User: What surface does this nanobody cover on its target, an HdeA/HdeB family protein from Bosea?
Target: MRRLAAALVSLAACSSLLHAQTAAPLDQQQFATACYAWRDHVLNAVRLNSGTGVLSADDASAMNGLTEILGKRCGGDDPQRMLHLFAVVLEALSDQGYQQ
Starting binder: QVQLVESGGGLVQPGGRLRLSCAASGFSPHPLVPQWYRQSPGTERELVAAILIIFDREDYGDSVKGRFTISRDNAKTTVYLEMNSLKPEDTATYYCSAFDTEGEYWGRGTQVTVSS

Predicted starting complex, target first:
């Protein structure tokens, strides 16, 4: 009785702990991974266009700062929102004729 | 430290107008992407409008393009949402949001109800 109850409790606790400790939802982890990839894409676009007639050095510095602020949230509770904001940034860069 | 306060919500008839305001207390010197979101019960939060300050570029949700305008005052301390041609579908709680170097901030929301 006691050994069976202890085994069941240990098995349930282990399963619950494993799920809780490893269980970020797969969609949220996928969005976070994509969010970091889009951050890196924006940083590269800013680097390629820094100091051009299209993106000044001051604007490149401000863009890098914004990208770092947004990127800190990729691992947060709403990576989908961060992805959307990066897409808006990239569309703005594309509309200005920036290299990507 | 930074607190965002929305105002200007209320009850309005279809076809009406409202102007929402978002004021920051404890002002951050780096609000780079001021934003407006809205949420109705049982739905996901939806982007309404944003300004990318670096490009002075406005972005709007598809459902509000041509009817809503995001703007800032000359002192850059207050963000506005001008809402024209309001429809019952615009009924929601409206939130402002911003980023600074320390984090992300949200207002508590202001209710907009468009009803006869």
């Amino acid at each position: 009785m006691r050994r069976l109850a202890a085994a069941l409790v240990s098995l349930a606790a282990c399963s619950s702990l494993l799920h809780a400790q490893t269980a970020a939802p797969l969609d949220q982890q996928q969005f976070a991974t994509a969010c970091y990839a889009w951050r890196d894409h924006v940083l590269n676009a800013v680097r390629l266009n820094s100091g051009t007639g299209v993106l000044s050095a001051d604007d490149a510095s401000a863009m890098n700062g914004l990208t770092e602020i947004l990127g800190k949230r990729c691992g947060g509770d709403d990576p989908q929102r961060m992805l959307h904001l990066f897409a808006v940034v990239l569309e703005a860069l594309s509309d200005q004729g920036y290299q990507q | 430290q930074v607190q965002l306060v929305e105002s200007g919500g209320g009850l309005v008839q279809p076809g009406g107008r409202l102007r929402l305001s978002c004021a920051a207390s404890g002002f951050s010197p780096h609000p780079l992407v001021p934003q407006w979101y809205r949420q109705s019960p049982g739905t996901e939060r939806e982007l309404v409008a944003a300004i990318l300050i670096i490009f002075d570029r406005e972005d709007y949700g598809d459902s509000v393009k041509g009817r809503f305008t995001i703007s800032r005052d000359n002192a850059k301390t207050t963000v506005y949402l001008e809402m024209n041609s309001l429809k019952p579908e615009d009924t929601a709680t409206y939130y402002c949001s911003a980023f600074d170097t320390e984090g992300e901030y949200w207002g508590r929301g202001t209710q907009v109800t468009v009803s006869s």

Expert: It covers a largely helical face, where the target's nonpolar Met63, Leu66, Leu85, Val88 and Val89 lie among charged residues such as Asp59, Arg73, Arg81 and Asp95. All structures and outcomes here are computed, not measured. Numbering is sequential along each chain, without an antibody scheme.

User: Is D100V+G103R affinity-enhancing, affinity-reducing or neutral?

Expert: Affinity-reducing, by prediction, with no reliable placement of the binder. Both CDR3 positions originally just graze the target. The new Arg103 might repel the target's Arg73, though either swap could be responsible.

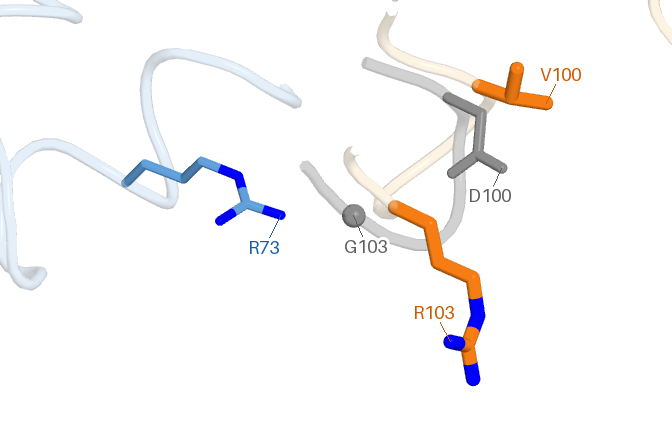
D100V+G103R near target Arg73, with old side chains gray, new ones orange and target residues blue. Here and below, any dashes link polar atoms that lie close in one sampled model; the text follows the consensus of the predictions, so the two can differ.

User: Does F55L+R57Y favour or disfavour binding?

Expert: It is predicted to favour binding and becomes the running best. In CDR2, Tyr57 trades arginine's salt bridge with target Asp95 for contact along Val88, Glu91, Ala92 and Asp95. Leu55 loses target Met63 but adds a backbone hydrogen bond to Gln96. Broader coverage of the helix may outweigh the lost charge pair.

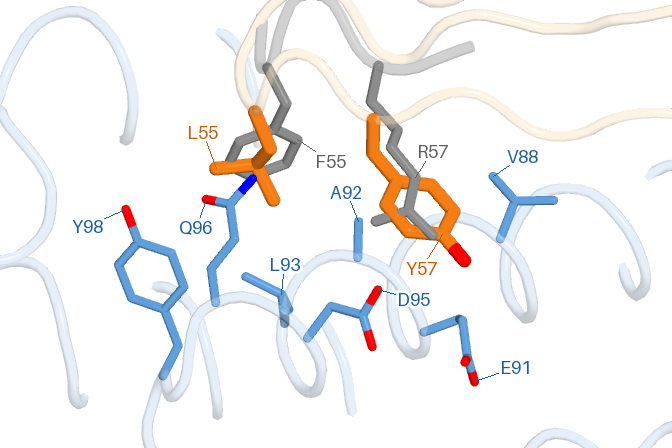
F55L+R57Y beside target Val88, Glu91, Ala92, Asp95 and Gln96.

User: How would F99Y+E104S change the interaction?

Expert: It would weaken it greatly in the model, leaving no trustworthy pose. The binder's Phe99 rests on target Leu66, Ile69, Leu70 and Leu85, while its Glu104 pairs with Arg73 and Arg81. Adding a hydroxyl to that oily patch and removing the charge could both hurt.

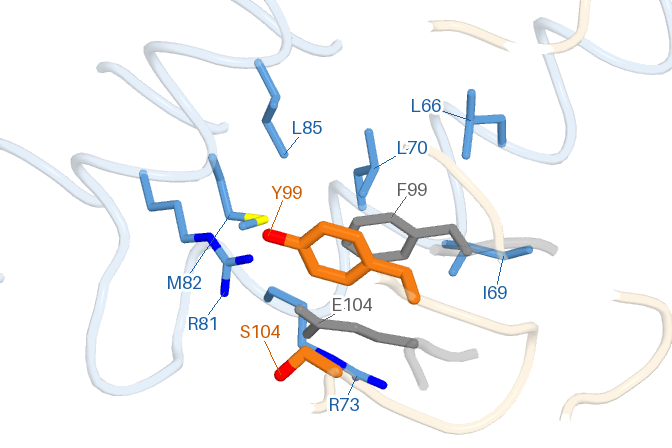
F99Y+E104S with target Leu66, Ile69, Leu70, Arg73, Arg81 and Leu85.

User: Predict the effect of L52K on complex formation.

Expert: It is predicted to be strongly disfavoured. The binder's Leu52 lies against target Val89, and with lysine no dependable complex emerges. Burying a charge on nonpolar surface is the likely cost.

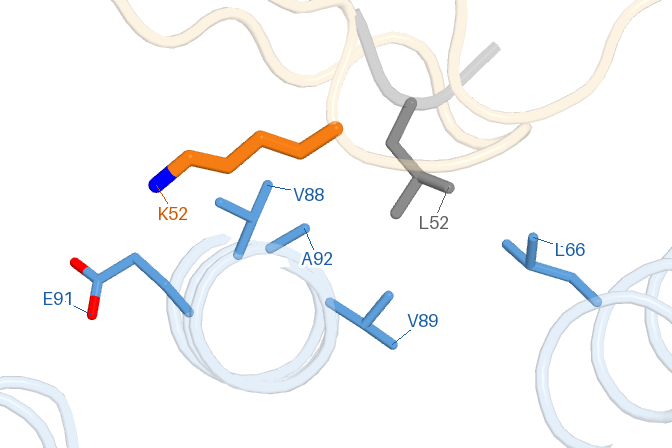
L52K overlaid on the earlier design's pose, near target Val88 and Val89.

User: I need a binder at least as good as the running best. Does L52I+I54H+F99W+D100T clear that bar?

Expert: No, it is predicted to fall short. Ile52 adds target Met63 and Val88, His54 hydrogen-bonds to target Asp59 but loses Met63, and Trp99 reaches Arg73 and Met82 but leaves Leu66. Thr100 remains peripheral. The binder's Tyr37 also loses its packing against Arg81, so the new contacts may come at the expense of overall fit.

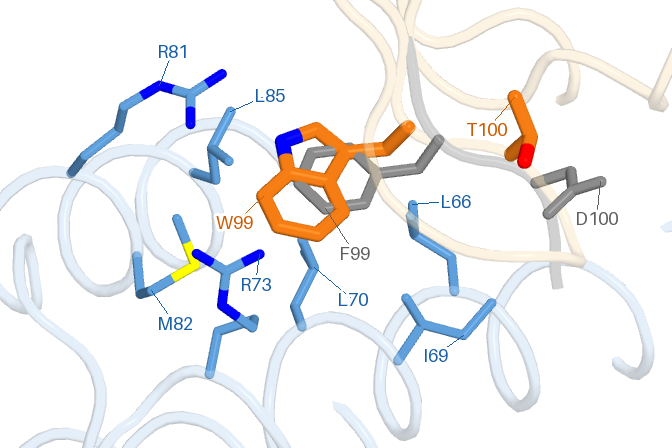
F99W and D100T near target Leu66, Ile69, Leu70, Arg73 and Met82.

User: How would you categorise I54V+Y57R+D59P+E102P?

Expert: Affinity-reducing, as modelled. Val54 loses target Asp59, and Arg57 touches Ala92 and Gln96 instead of tyrosine's longer stretch of helix. Pro59 keeps target Val88, and Pro102 stays marginal. Reduced CDR2 coverage is a plausible cause.

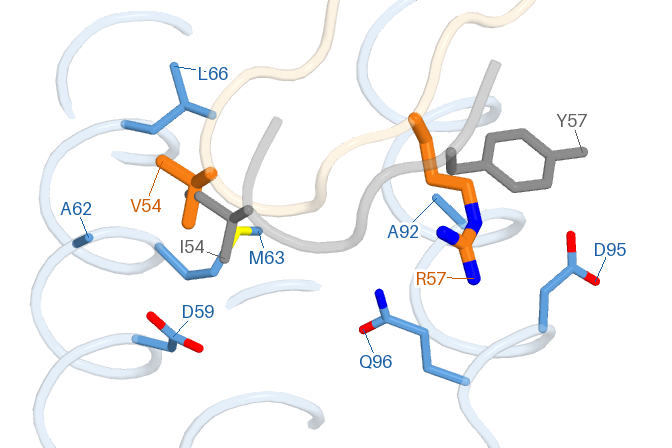
I54V and Y57R with target Asp59, Ala62, Met63, Ala92 and Gln96.

User: Comment on whether Q35W+I54Y favours binding.

Expert: It strongly disfavours predicted binding, and the variant finds no convincing position. Gln35 in CDR1 normally meets target Leu85, and Ile54 meets Asp59, Ala62 and Met63. Either large ring may crowd the interface.

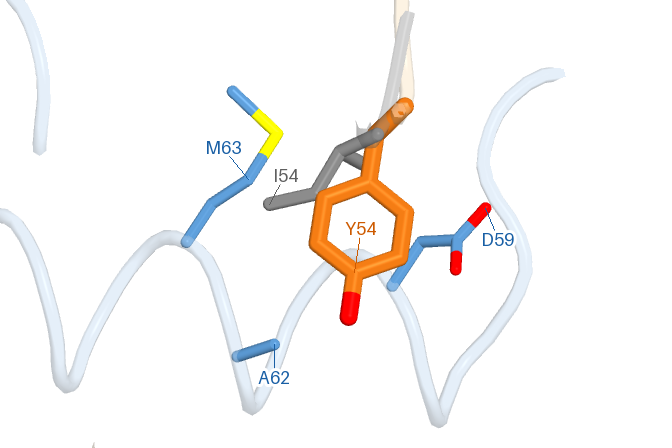
I54Y beside target Asp59, Ala62 and Met63.

User: What would L52F+Y57R+D59N+F99L do to the interaction?

Expert: It would weaken it sharply, according to the prediction. The swaps disturb contacts with target Val88, Val89 and the patch around Leu70 all at once. With no reliable structure, their effects cannot be separated.

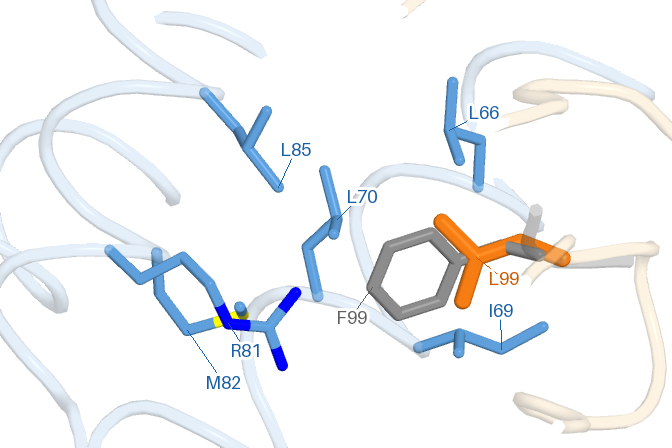
F99L among target Leu66, Ile69, Leu70 and Leu85.

User: What do you predict for complex formation with D100T alone?

Expert: It is predicted to be favoured, making this the running best. Threonine only brushes target Ile69, as aspartate does, so the effect is probably indirect. The binder's Leu52 gains Val88 and its Ile54 gains Leu66, while its Phe99 exchanges Leu66 and Ile69 for Arg81.

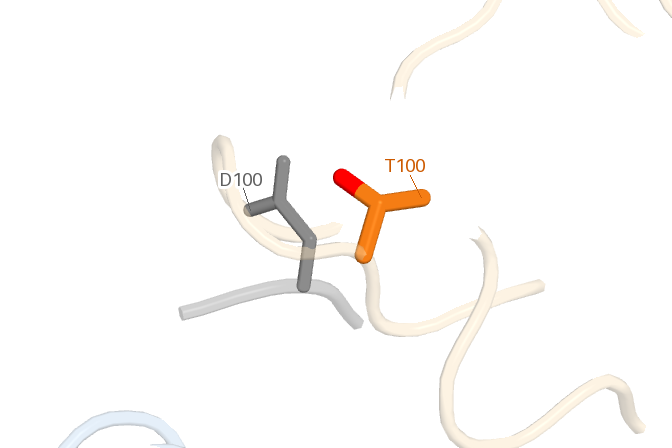
D100T, with no target residue close enough to be drawn.

User: Does L52R+L55Q at least match the running best?

Expert: No, it is predicted to fall far short, with no credible docking. The leucines cover target Val88, Val89, Met63 and Leu93, which probably suit polar replacements poorly. That agrees with L52K.

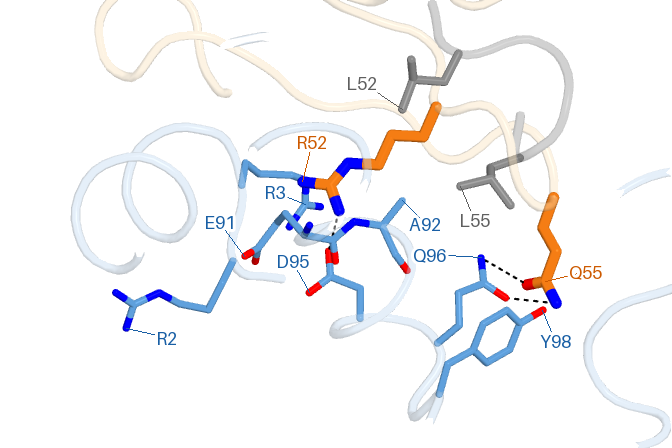
L52R+L55Q near target Glu91, Ala92, Asp95 and Gln96.

User: Which category fits V33L+I53S?

Expert: Affinity-enhancing in the prediction, so it becomes the running best. Val33 in CDR1 touches only target Leu66, whereas the longer leucine also reaches Leu70 and Leu85. The binder's Gln35 gains a hydrogen bond to Arg81. Position 53 makes no lasting contact either way, so better nonpolar filling by Leu33 is a likely, though not isolated, explanation.

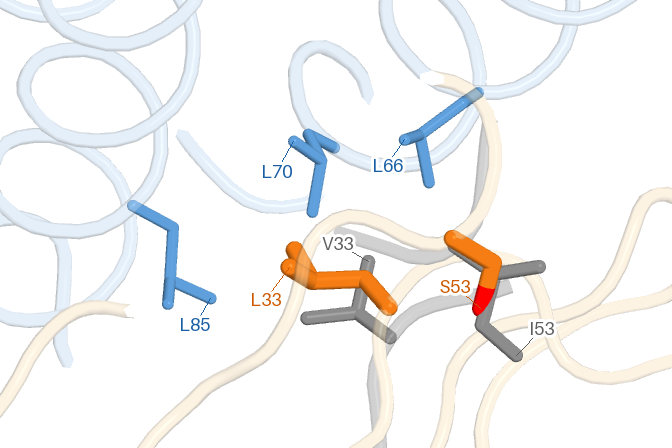
V33L+I53S with target Leu66, Leu70 and Leu85.

User: Is I54A+G103D favourable or unfavourable for binding?

Expert: Unfavourable, by computation. Asp103 forms a salt bridge with target Arg73, but Ala54 only skims Asp59, Ala62 and Met63, where isoleucine sits firmly. The binder's Leu32 also loses Leu66, and its Ser97 loses a hydrogen bond to Arg81. The new charge pair apparently does not compensate.

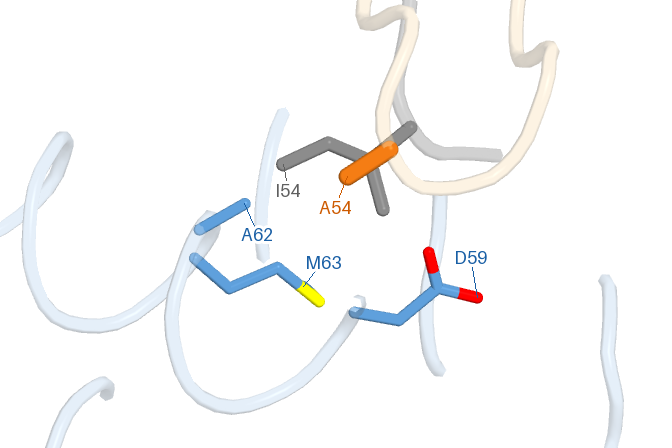
I54A beside target Asp59, Ala62 and Met63.

User: How would H30P+P31I+P34V+I54A alter the interaction?

Expert: It is expected to strengthen it, giving a new running best. The three swapped CDR1 positions make no persistent target contact, yet the neighbouring Leu32 gains target Ala62 and Gly65. Ala54 now settles against Asp59 and Met63, and Leu52 regains Val88, although Leu33 loses Leu70. Moving the prolines may reshape CDR1 so that alanine fits, but no single swap can take the credit.

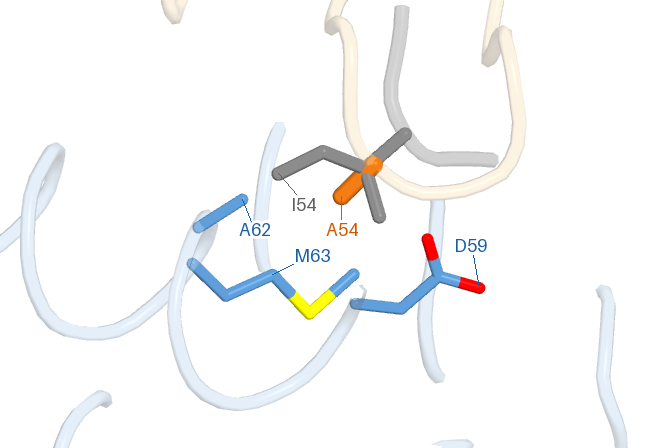
I54A with target Asp59, Ala62 and Met63.

User: Predict how S53N+Y57L affects complex formation.

Expert: It is predicted to be heavily disfavoured. Leu57 keeps only target Ala92, giving up Val88, Glu91 and Asp95, and Asn53 loses serine's faint contacts. The binder's Leu55 loses a backbone hydrogen bond to target Asp59, and its Arg45 approaches the like-charged Arg81. Tyrosine's broad ring again seems valuable.

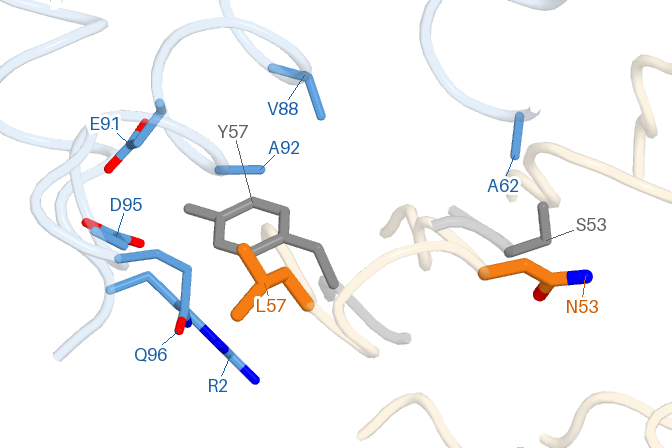
S53N+Y57L near target Ala62, Val88, Glu91, Ala92 and Asp95.

User: Does L52V+F99P clear the bar set by the running best?

Expert: No, the prediction puts it far below, without a well-defined complex. Leu52 covers target Val88 and Val89, and Phe99 covers Leu66, Ile69 and Leu70. Smaller residues probably leave gaps, and proline may also distort CDR3.

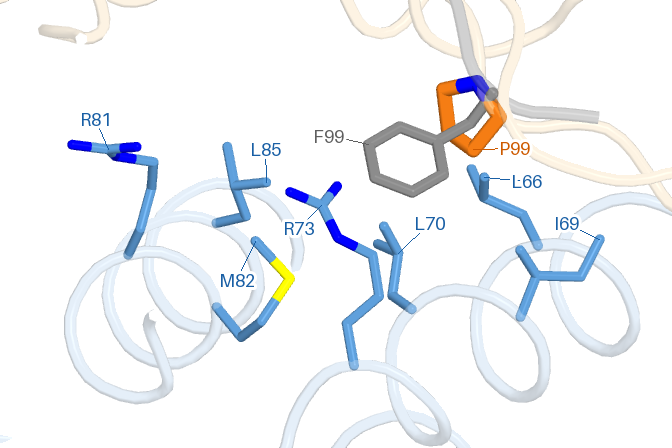
F99P near target Leu66, Ile69 and Leu70.

User: Is L33Y enhancing, reducing or neutral for affinity?

Expert: Affinity-reducing, as computed. Tyrosine keeps leucine's contacts with target Leu66 and Leu85 and adds Val88. However, the binder's Leu52 loses Val88, and its Leu55 loses the backbone hydrogen bond to target Asp59. The larger ring seems to displace CDR2.

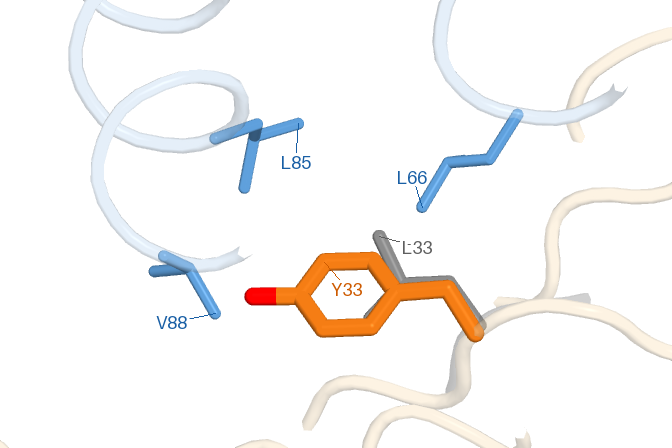
L33Y with target Leu66, Leu85 and Val88.

User: Which design comes out best overall?

Expert: The one carrying H30P+P31I+V33L+P34V+I53S+I54A+F55L+R57Y+D100T. It is predicted to bind far better than the start, with a confidently modelled interface.
Sequence: QVQLVESGGGLVQPGGRLRLSCAASGFSPPILLVQWYRQSPGTERELVAAILSALDYEDYGDSVKGRFTISRDNAKTTVYLEMNSLKPEDTATYYCSAFTTEGEYWGRGTQVTVSS

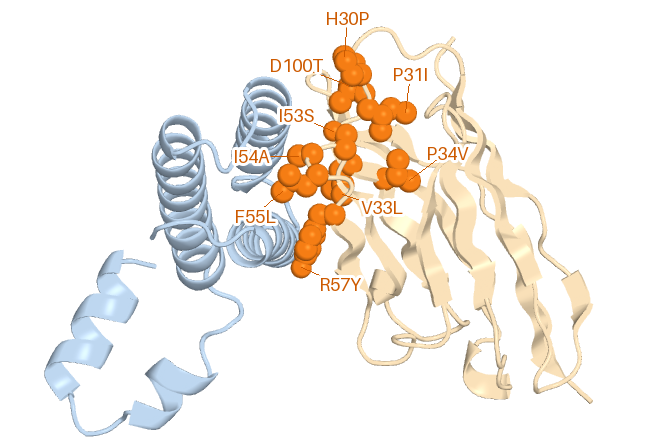
The final complex, with target pale blue, binder pale orange and side chains that differ from the start as orange spheres.

User: What does this target want from a binder?

Expert: The predictions favour well-fitted nonpolar side chains in the centre. The binder's Leu32, Leu33 and Phe99 surround target Leu66, while its Leu52 covers Val88 and Val89. Toward the edge, its Leu55 meets Met63, Ala92 and Gln96, and its aromatic Tyr57 lies along the helix from Val88 to Asp95.

The target's arginines take polar partners: the binder's Gln35 and Tyr37 hydrogen-bond to Arg81, and its Glu104 pairs with both Arg73 and Arg81. Away from close contact, threonine is preferred to aspartate at binder position 100, and alanine at 54 appears in an improved design only alongside the altered CDR1.

The predictions argue against a positive charge at binder position 52 and tyrosine at 33. Replacing Phe99 or Tyr57 also looks risky, though that evidence comes only from combined swaps. An added contact is not enough by itself, since it can come with losses elsewhere.